Designing a minibinder for a RelE/StbE family toxin

The target is a RelE/StbE family addiction module toxin from Actinomycetes, possibly a single domain of it. Its site combines a strand with neighboring helices, and a 73-residue minibinder lays its own third strand alongside that strand. All structures and outcomes here come from structure prediction, and none has been measured.

Target sequence: MSVRWSIEFSEEVRIWYAGLTPTGKASTDRVLERLALQGNMLRMPHSRPLGDGLHELRFSCENVNRRITYVFDPDRRVVTLTTFRKQRQNERTEVLRARRAQAAHEASRHAEEKNGRRS

Starting binder: MRRIRREVVRIRRSRRSGGSSSYEVIVRLITRRSSSSSGGSSEVSPATYRFRLSDPSEVEPVARALGIDARRR

In silico complex, binder last:
Amino acid sequence: MSVRWSIEFSEEVRIWYAGLTPTGKASTDRVLERLALQGNMLRMPHSRPLGDGLHELRFSCENVNRRITYVFDPDRRVVTLTTFRKQRQNERTEVLRARRAQAAHEASRHAEEKNGRRS
Amino acid sequence: MRRIRREVVRIRRSRRSGGSSSYEVIVRLITRRSSSSSGGSSEVSPATYRFRLSDPSEVEPVARALGIDARRR
């Protein structure tokens, strides 16, 4: 039996996903299924590493170039962070935003681990 | 053509030290394959989505917005 990664949706990505047409959801499901199957083996052109454990999923959805940023957490969990439409010169700003979301996620997880250790 | 369905598998409550809770809606993606395969169980597990919510009253609205049937019997 192959081991699969689960996909955890951030609030931002969940809201974006919920607003997709049925066709858009289907397209996104196929891309996320590939990520869940391959995990950290998924490579360009489908995924790009951004450094410091941050990754960018790349695909077309509803006729736009879509990006979803994510990290790998323990227990084979992919945690999504932000999503954006790729435009000519917006990636630098969007990567910075994703790193802030990454930091917030990691701080929250560390706090949970700390509380568990104190019990 | 290949079709993907979304099914709610479980709603899980996670408890933290200090008594706070979060809720996780776990959704399985069901993929139907062409009938040319060996005809039996699939050896590959379905992909799983996880939606973490801090308010239990959001669970059903979130499921509806995602096109997932979360109704109870």

Each candidate is made from and compared with the reference, the best design so far. Only a candidate that ranks better passes its edits on.

1. What comes of changing binder valine 44 to isoleucine, at a third-strand position with no lasting target contact? The candidate ranks about the same. Ile44 also stays clear of the target, so its extra carbon probably has nothing to meet.

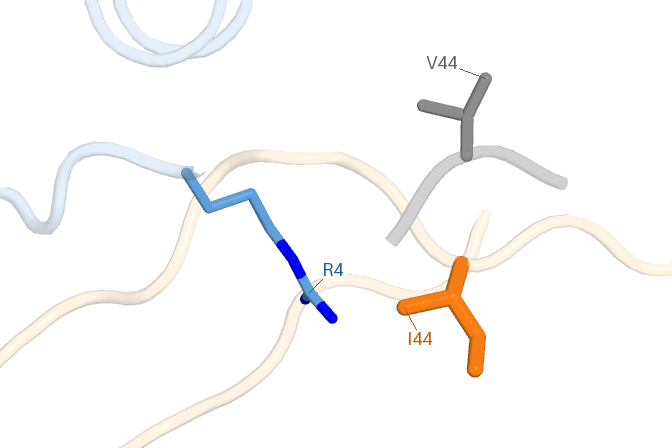
Valine 44 to isoleucine, with the old side chain in gray, the new one in orange and target Arg4 in blue. In every panel, a dashed line is a polar contact in that particular model; the text goes by what most predictions agree on, which may be fewer bonds.

2. Binder Ser17, in a loop, rests against target Asn115, while binder Tyr49 contacts target Ile7, Phe9 and Leu32 and hydrogen-bonds to Asp29. How do serine 17 to threonine and tyrosine 49 to asparagine fare together? They bring a large predicted loss, and the binder cannot be placed reliably. Removing the ring from its hydrophobic neighbors is the likelier cause, though neither edit is tested alone.

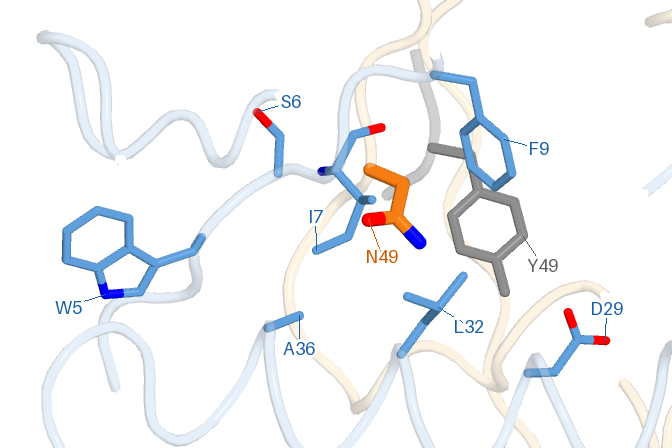
Tyrosine 49 to asparagine, overlaid on the earlier pose near target Ile7, Phe9, Asp29 and Leu32.

3. Binder Pro46, on the third strand, only grazes target Arg4. Does proline 46 to tryptophan matter? The ranking hardly moves. Trp46 lies against target Arg4 and Glu33, but binder Ala47 loses its contact with that glutamate, perhaps cancelling any benefit.

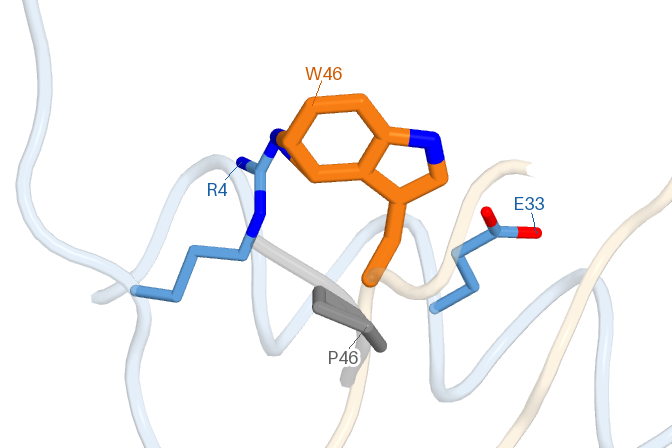
Proline 46 to tryptophan beside target Arg4 and Glu33.

4. What about serine 34 to valine, on the binder's second strand and without steady target contact? The edit is predicted to be harmless but no improvement. Val34 likewise misses the target, and contacts gained elsewhere with target Arg4 and Arg14 make little difference.

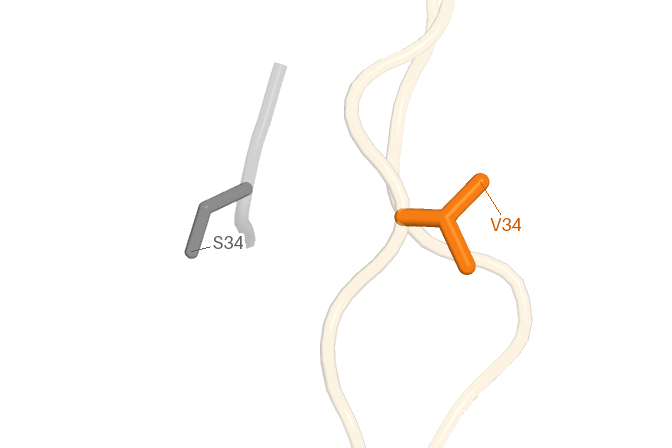
Serine 34 to valine, with no target residue near enough to draw.

5. Binder Arg50 pairs its backbone with target Ile7 and Phe9, hydrogen-bonds to Ser6, and touches Glu8 and the similarly charged Arg77. What follows from arginine 50 to tryptophan? The candidate ranks far worse, with no dependable arrangement of the complex. A rigid, bulky ring probably suits this polar patch poorly.

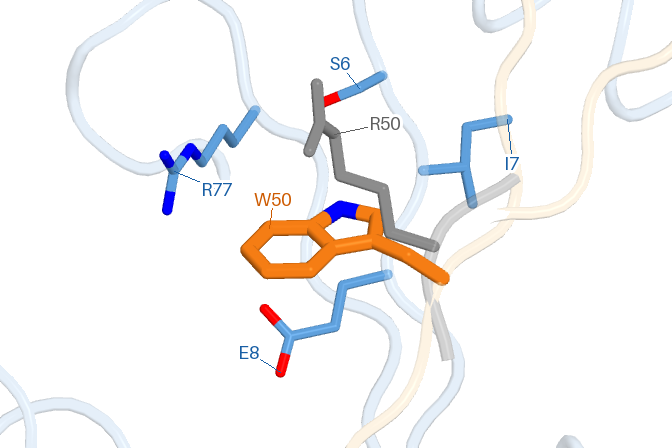
Arginine 50 to tryptophan among target Ser6, Ile7, Glu8 and Arg77.

6. Binder Thr31, on the second strand, hydrogen-bonds to target Glu33. How does threonine 31 to isoleucine rank? It is about level with the reference. Ile31 only brushes Glu33, and binder Ala47 loses contact there too, suggesting that the hydrogen bond is dispensable.

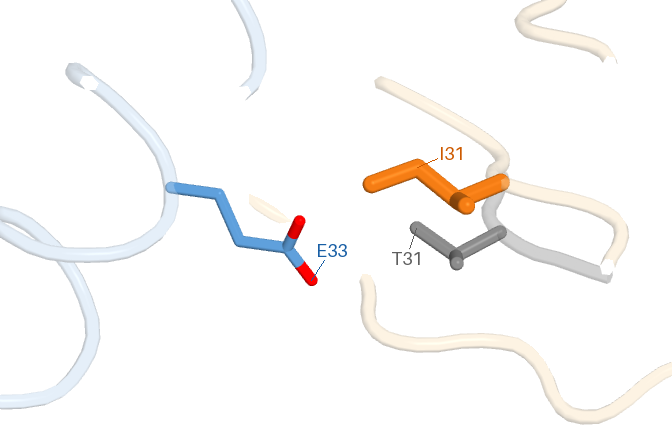
Threonine 31 to isoleucine beside target Glu33.

7. Binder Leu29 leans on target Asp29, which binder Tyr49 also engages along with target Ile7, Phe9 and Leu32. What if they trade side chains, leucine 29 to tyrosine and tyrosine 49 to leucine? The modelled interaction gets much weaker, and the binder's placement becomes uncertain. Losing Tyr49 is again the suspect, although the other edit may contribute.

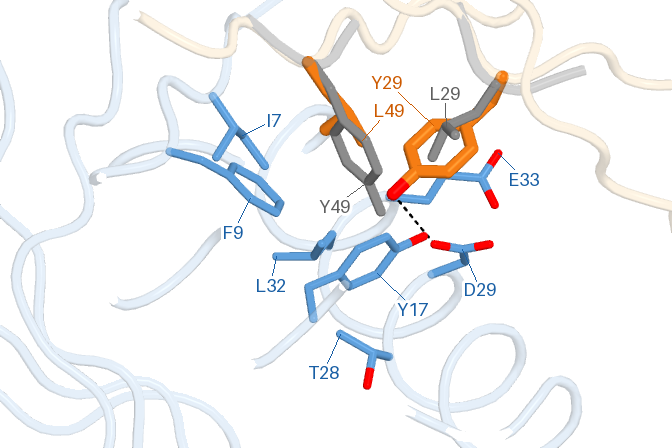
Leucine 29 to tyrosine and tyrosine 49 to leucine near target Ile7, Phe9, Asp29 and Leu32.

8. Binder Ser14, on the first strand, makes no persistent target contact. What does serine 14 to arginine do? It gives a predicted gain, and this candidate becomes the reference. The new arginine finds no steady partner either. Binder Leu66 gains contact with the target's Arg14 and binder Phe51 leaves target Phe9, but these shifts do not clearly explain the result.

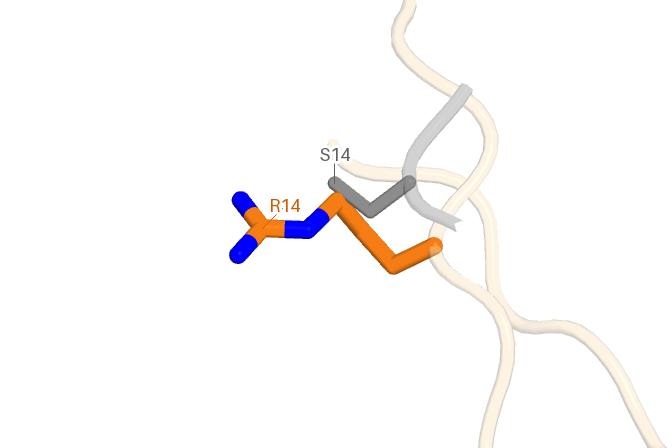
Serine 14 to arginine, with no target residue within drawing range.

9. Binder Glu43 has no regular target partner, whereas binder Arg50 hydrogen-bonds to target Ser6 and touches Glu8. How do glutamate 43 to aspartate and arginine 50 to lysine compare with the reference? The pair ranks worse. Asp43 remains unengaged, and Lys50 keeps the backbone pairing but loses the bond to Ser6. That may matter, as may the loss of a backbone bond that the reference makes between binder Pro46 and target Arg4, but the edits cannot be separated.

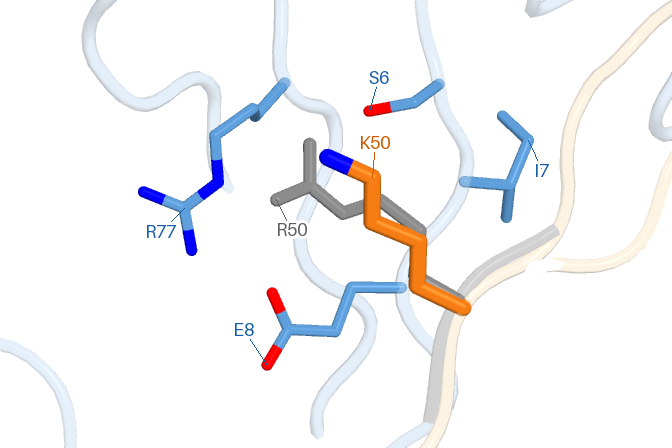
Arginine 50 to lysine with target Ser6, Ile7, Glu8 and Arg77.

10. Binder Ala47, on the third strand, sits against target Glu33. What is the effect of alanine 47 to serine? A large predicted loss follows. Ser47 only skims target Arg4 and Glu33, and binder Pro46 loses its backbone bond to Arg4. The hydroxyl may be costly to bury without a partner.

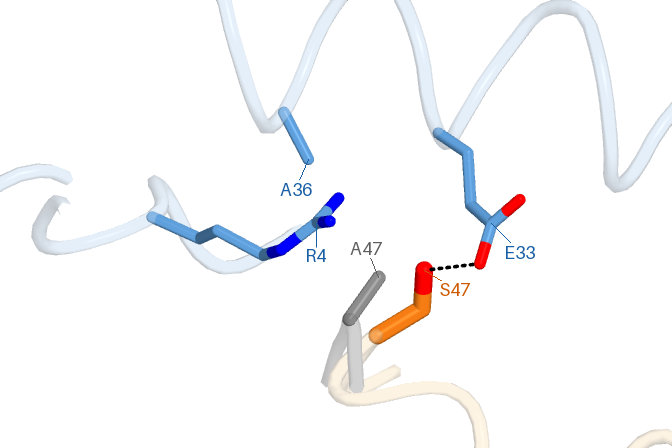
Alanine 47 to serine near target Arg4, Glu33 and Ala36.

11. And alanine 47 to asparagine, at the same contact with target Glu33? This is predicted to be very harmful, even though Asn47 still touches Glu33 and adds a hydrogen bond to the backbone of target Asp29. Together with serine, it suggests that polar groups fit poorly here.

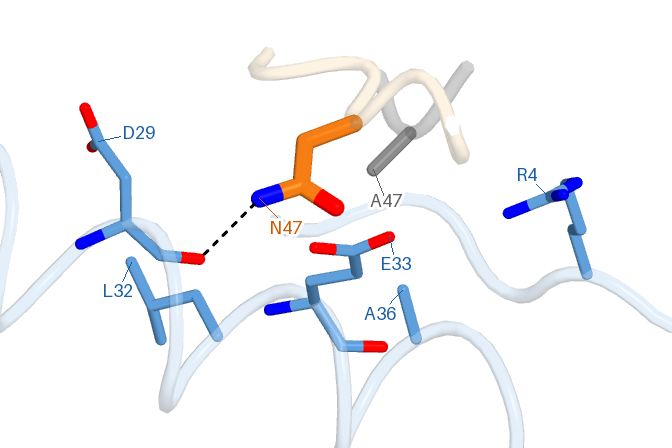
Alanine 47 to asparagine near target Asp29, Leu32, Glu33 and Ala36.

12. Binder Ser45 makes a backbone hydrogen bond to target Arg4. Where does serine 45 to valine lead? The modelled interaction gets weaker. Val45 has no steady contact, and neighboring Pro46 also loses its bond to Arg4, so the branched side chain may shift this stretch of strand.

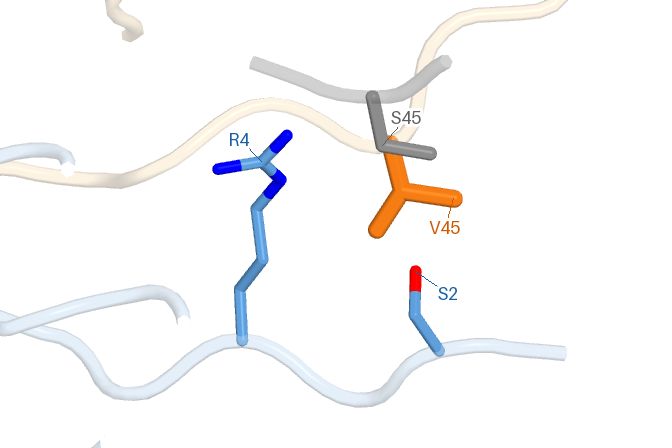
Serine 45 to valine beside target Ser2 and Arg4.

13. Binder Pro46 also bonds to target Arg4 through its backbone. How does proline 46 to leucine fare? The candidate ranks better and takes over as the reference. Leu46 keeps that bond and adds packing against target Glu33. Leucine may fit along the glutamate's carbon chain more easily than the bulkier tryptophan does.

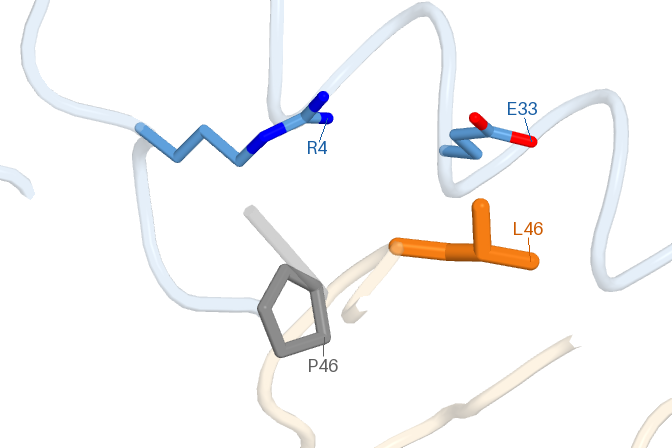
Proline 46 to leucine beside target Arg4 and Glu33.

14. Binder Leu46 now engages target Arg4 and Glu33, while Leu66 on the binder's helix contacts target Arg14, Tyr17 and Ala18. What results from leucine 46 to valine with leucine 66 to glutamate? The combination is a predicted loss. Val46 merely grazes Arg4, and Glu66 retains only Tyr17 while forming a salt bridge with target Lys25. Reduced packing at either position may outweigh the new charge pair.

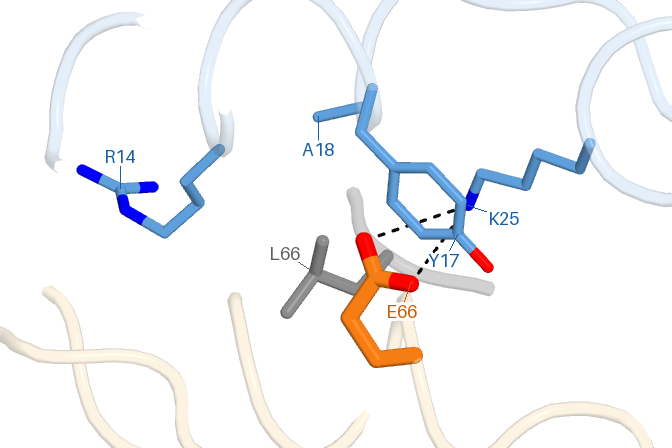
Leucine 66 to glutamate among target Arg14, Tyr17, Ala18 and Lys25.

15. In the binder's loops, Ser17 now lightly touches target Asn115 and Asp55 has no lasting contact. What happens with serine 17 to proline and aspartate 55 to serine? Together they are predicted to be helpful, and both enter the reference. Pro17 settles against target Ala111, while Ser55 stays unengaged. Proline may steady its loop, but neither edit can take sole credit.

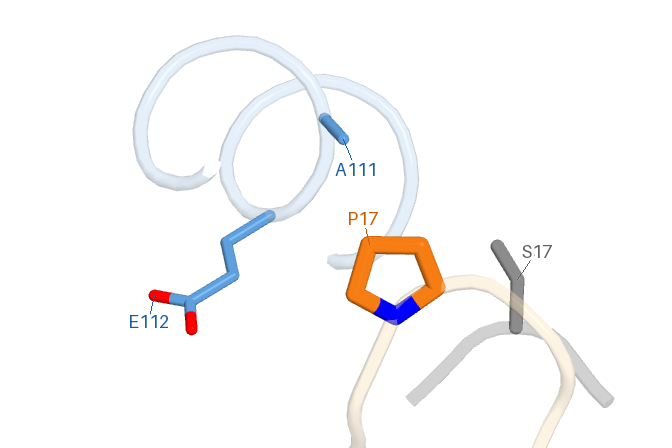
Serine 17 to proline near target Ala111 and Glu112, with the old binder overlaid on the new pose.

16. Binder Thr48 touches target Ser6 and pairs its backbone with Ile7. Does threonine 48 to isoleucine change the ranking? Yes, the candidate ranks worse. Ile48 preserves those interactions, so the local contacts offer no explanation, though a small polar side chain may be a better neighbor for serine.

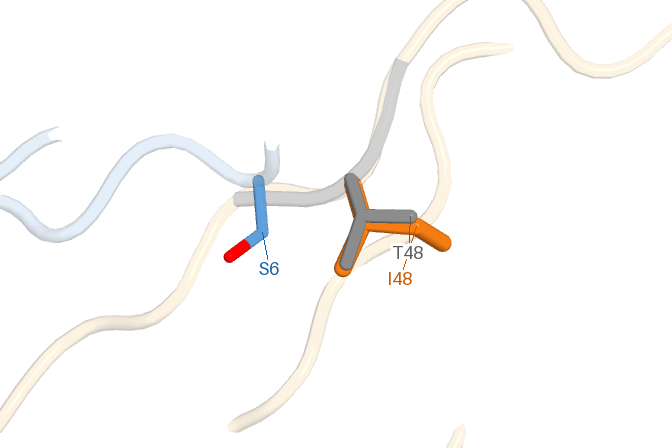
Threonine 48 to isoleucine beside target Ser6.

17. Binder Val8, on the first strand, lacks steady target contact, and binder Ala47 now just reaches target Ala36. How do valine 8 to leucine and alanine 47 to valine turn out? The modelled interaction gets weaker. Leu8 finds no partner, Val47 presses against Ala36, and binder Leu66 loses target Arg14. Position 47 may have little room even for a nonpolar group, though the paired edit leaves this uncertain.

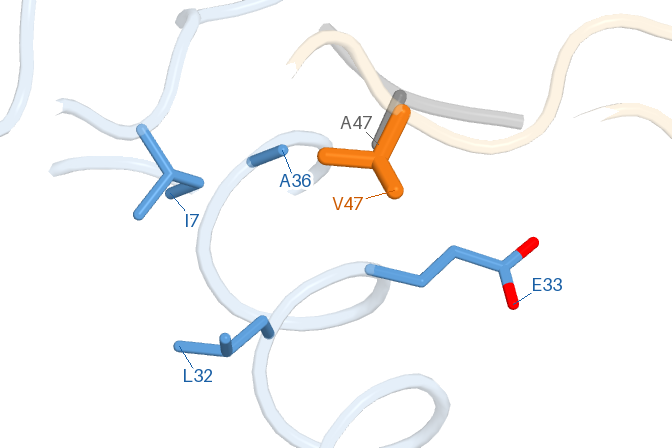
Alanine 47 to valine among target Ile7, Leu32, Glu33 and Ala36.

18. Binder Arg50 still bonds to target Ser6 and lies against Glu8. What does arginine 50 to tyrosine bring? It brings a predicted loss. Tyr50 keeps the backbone pairing and touches target Ser6, Glu8 and Arg77, but like lysine it lacks the hydrogen bond to Ser6. Arginine's combination of charge and hydrogen bonding seems to suit this spot.

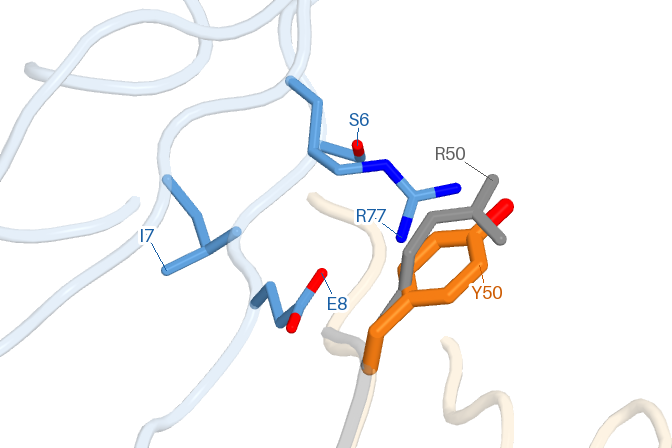
Arginine 50 to tyrosine with target Ser6, Ile7, Glu8 and Arg77.

The best design overall is candidate 15, which carries serine 14 to arginine, serine 17 to proline, proline 46 to leucine and aspartate 55 to serine. It ranks far better than the start, and its interface is predicted with confidence.

Final binder: MRRIRREVVRIRRRRRPGGSSSYEVIVRLITRRSSSSSGGSSEVSLATYRFRLSSPSEVEPVARALGIDARRR

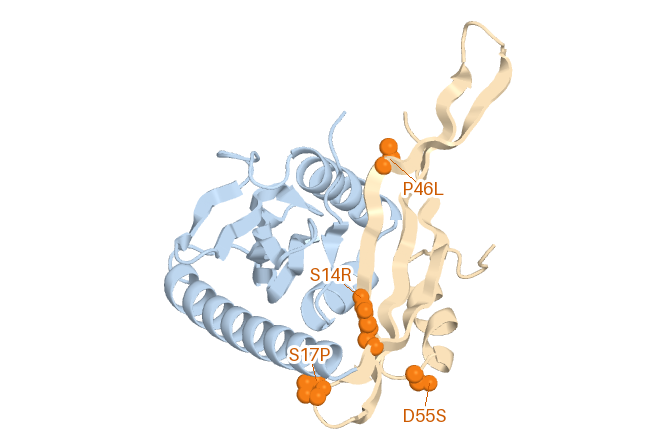
The final complex, with the target in pale blue, the binder in pale orange and the edited side chains as orange spheres.

The predictions favor a binder whose third strand pairs with the backbone of target Ile7 and Phe9. Along that strand, they prefer leucine at 46 against target Glu33, a small alanine at 47, threonine at 48, tyrosine at 49 between the hydrophobic patch and target Asp29, and arginine at 50 beside target Ser6 and Glu8. Binder Leu66 adds nonpolar packing on a target helix, and the unedited binder Arg2 and Arg6 form salt bridges with target Glu33 and Asp29. Binder Arg14, Pro17 and Ser55 are favored too, for less certain reasons.

The predictions argue against polar or larger groups at binder position 47, branched hydrophobic residues at 45 and 48, and replacing Arg50. They also discourage giving up Tyr49 or Leu66, although that evidence comes only from paired edits.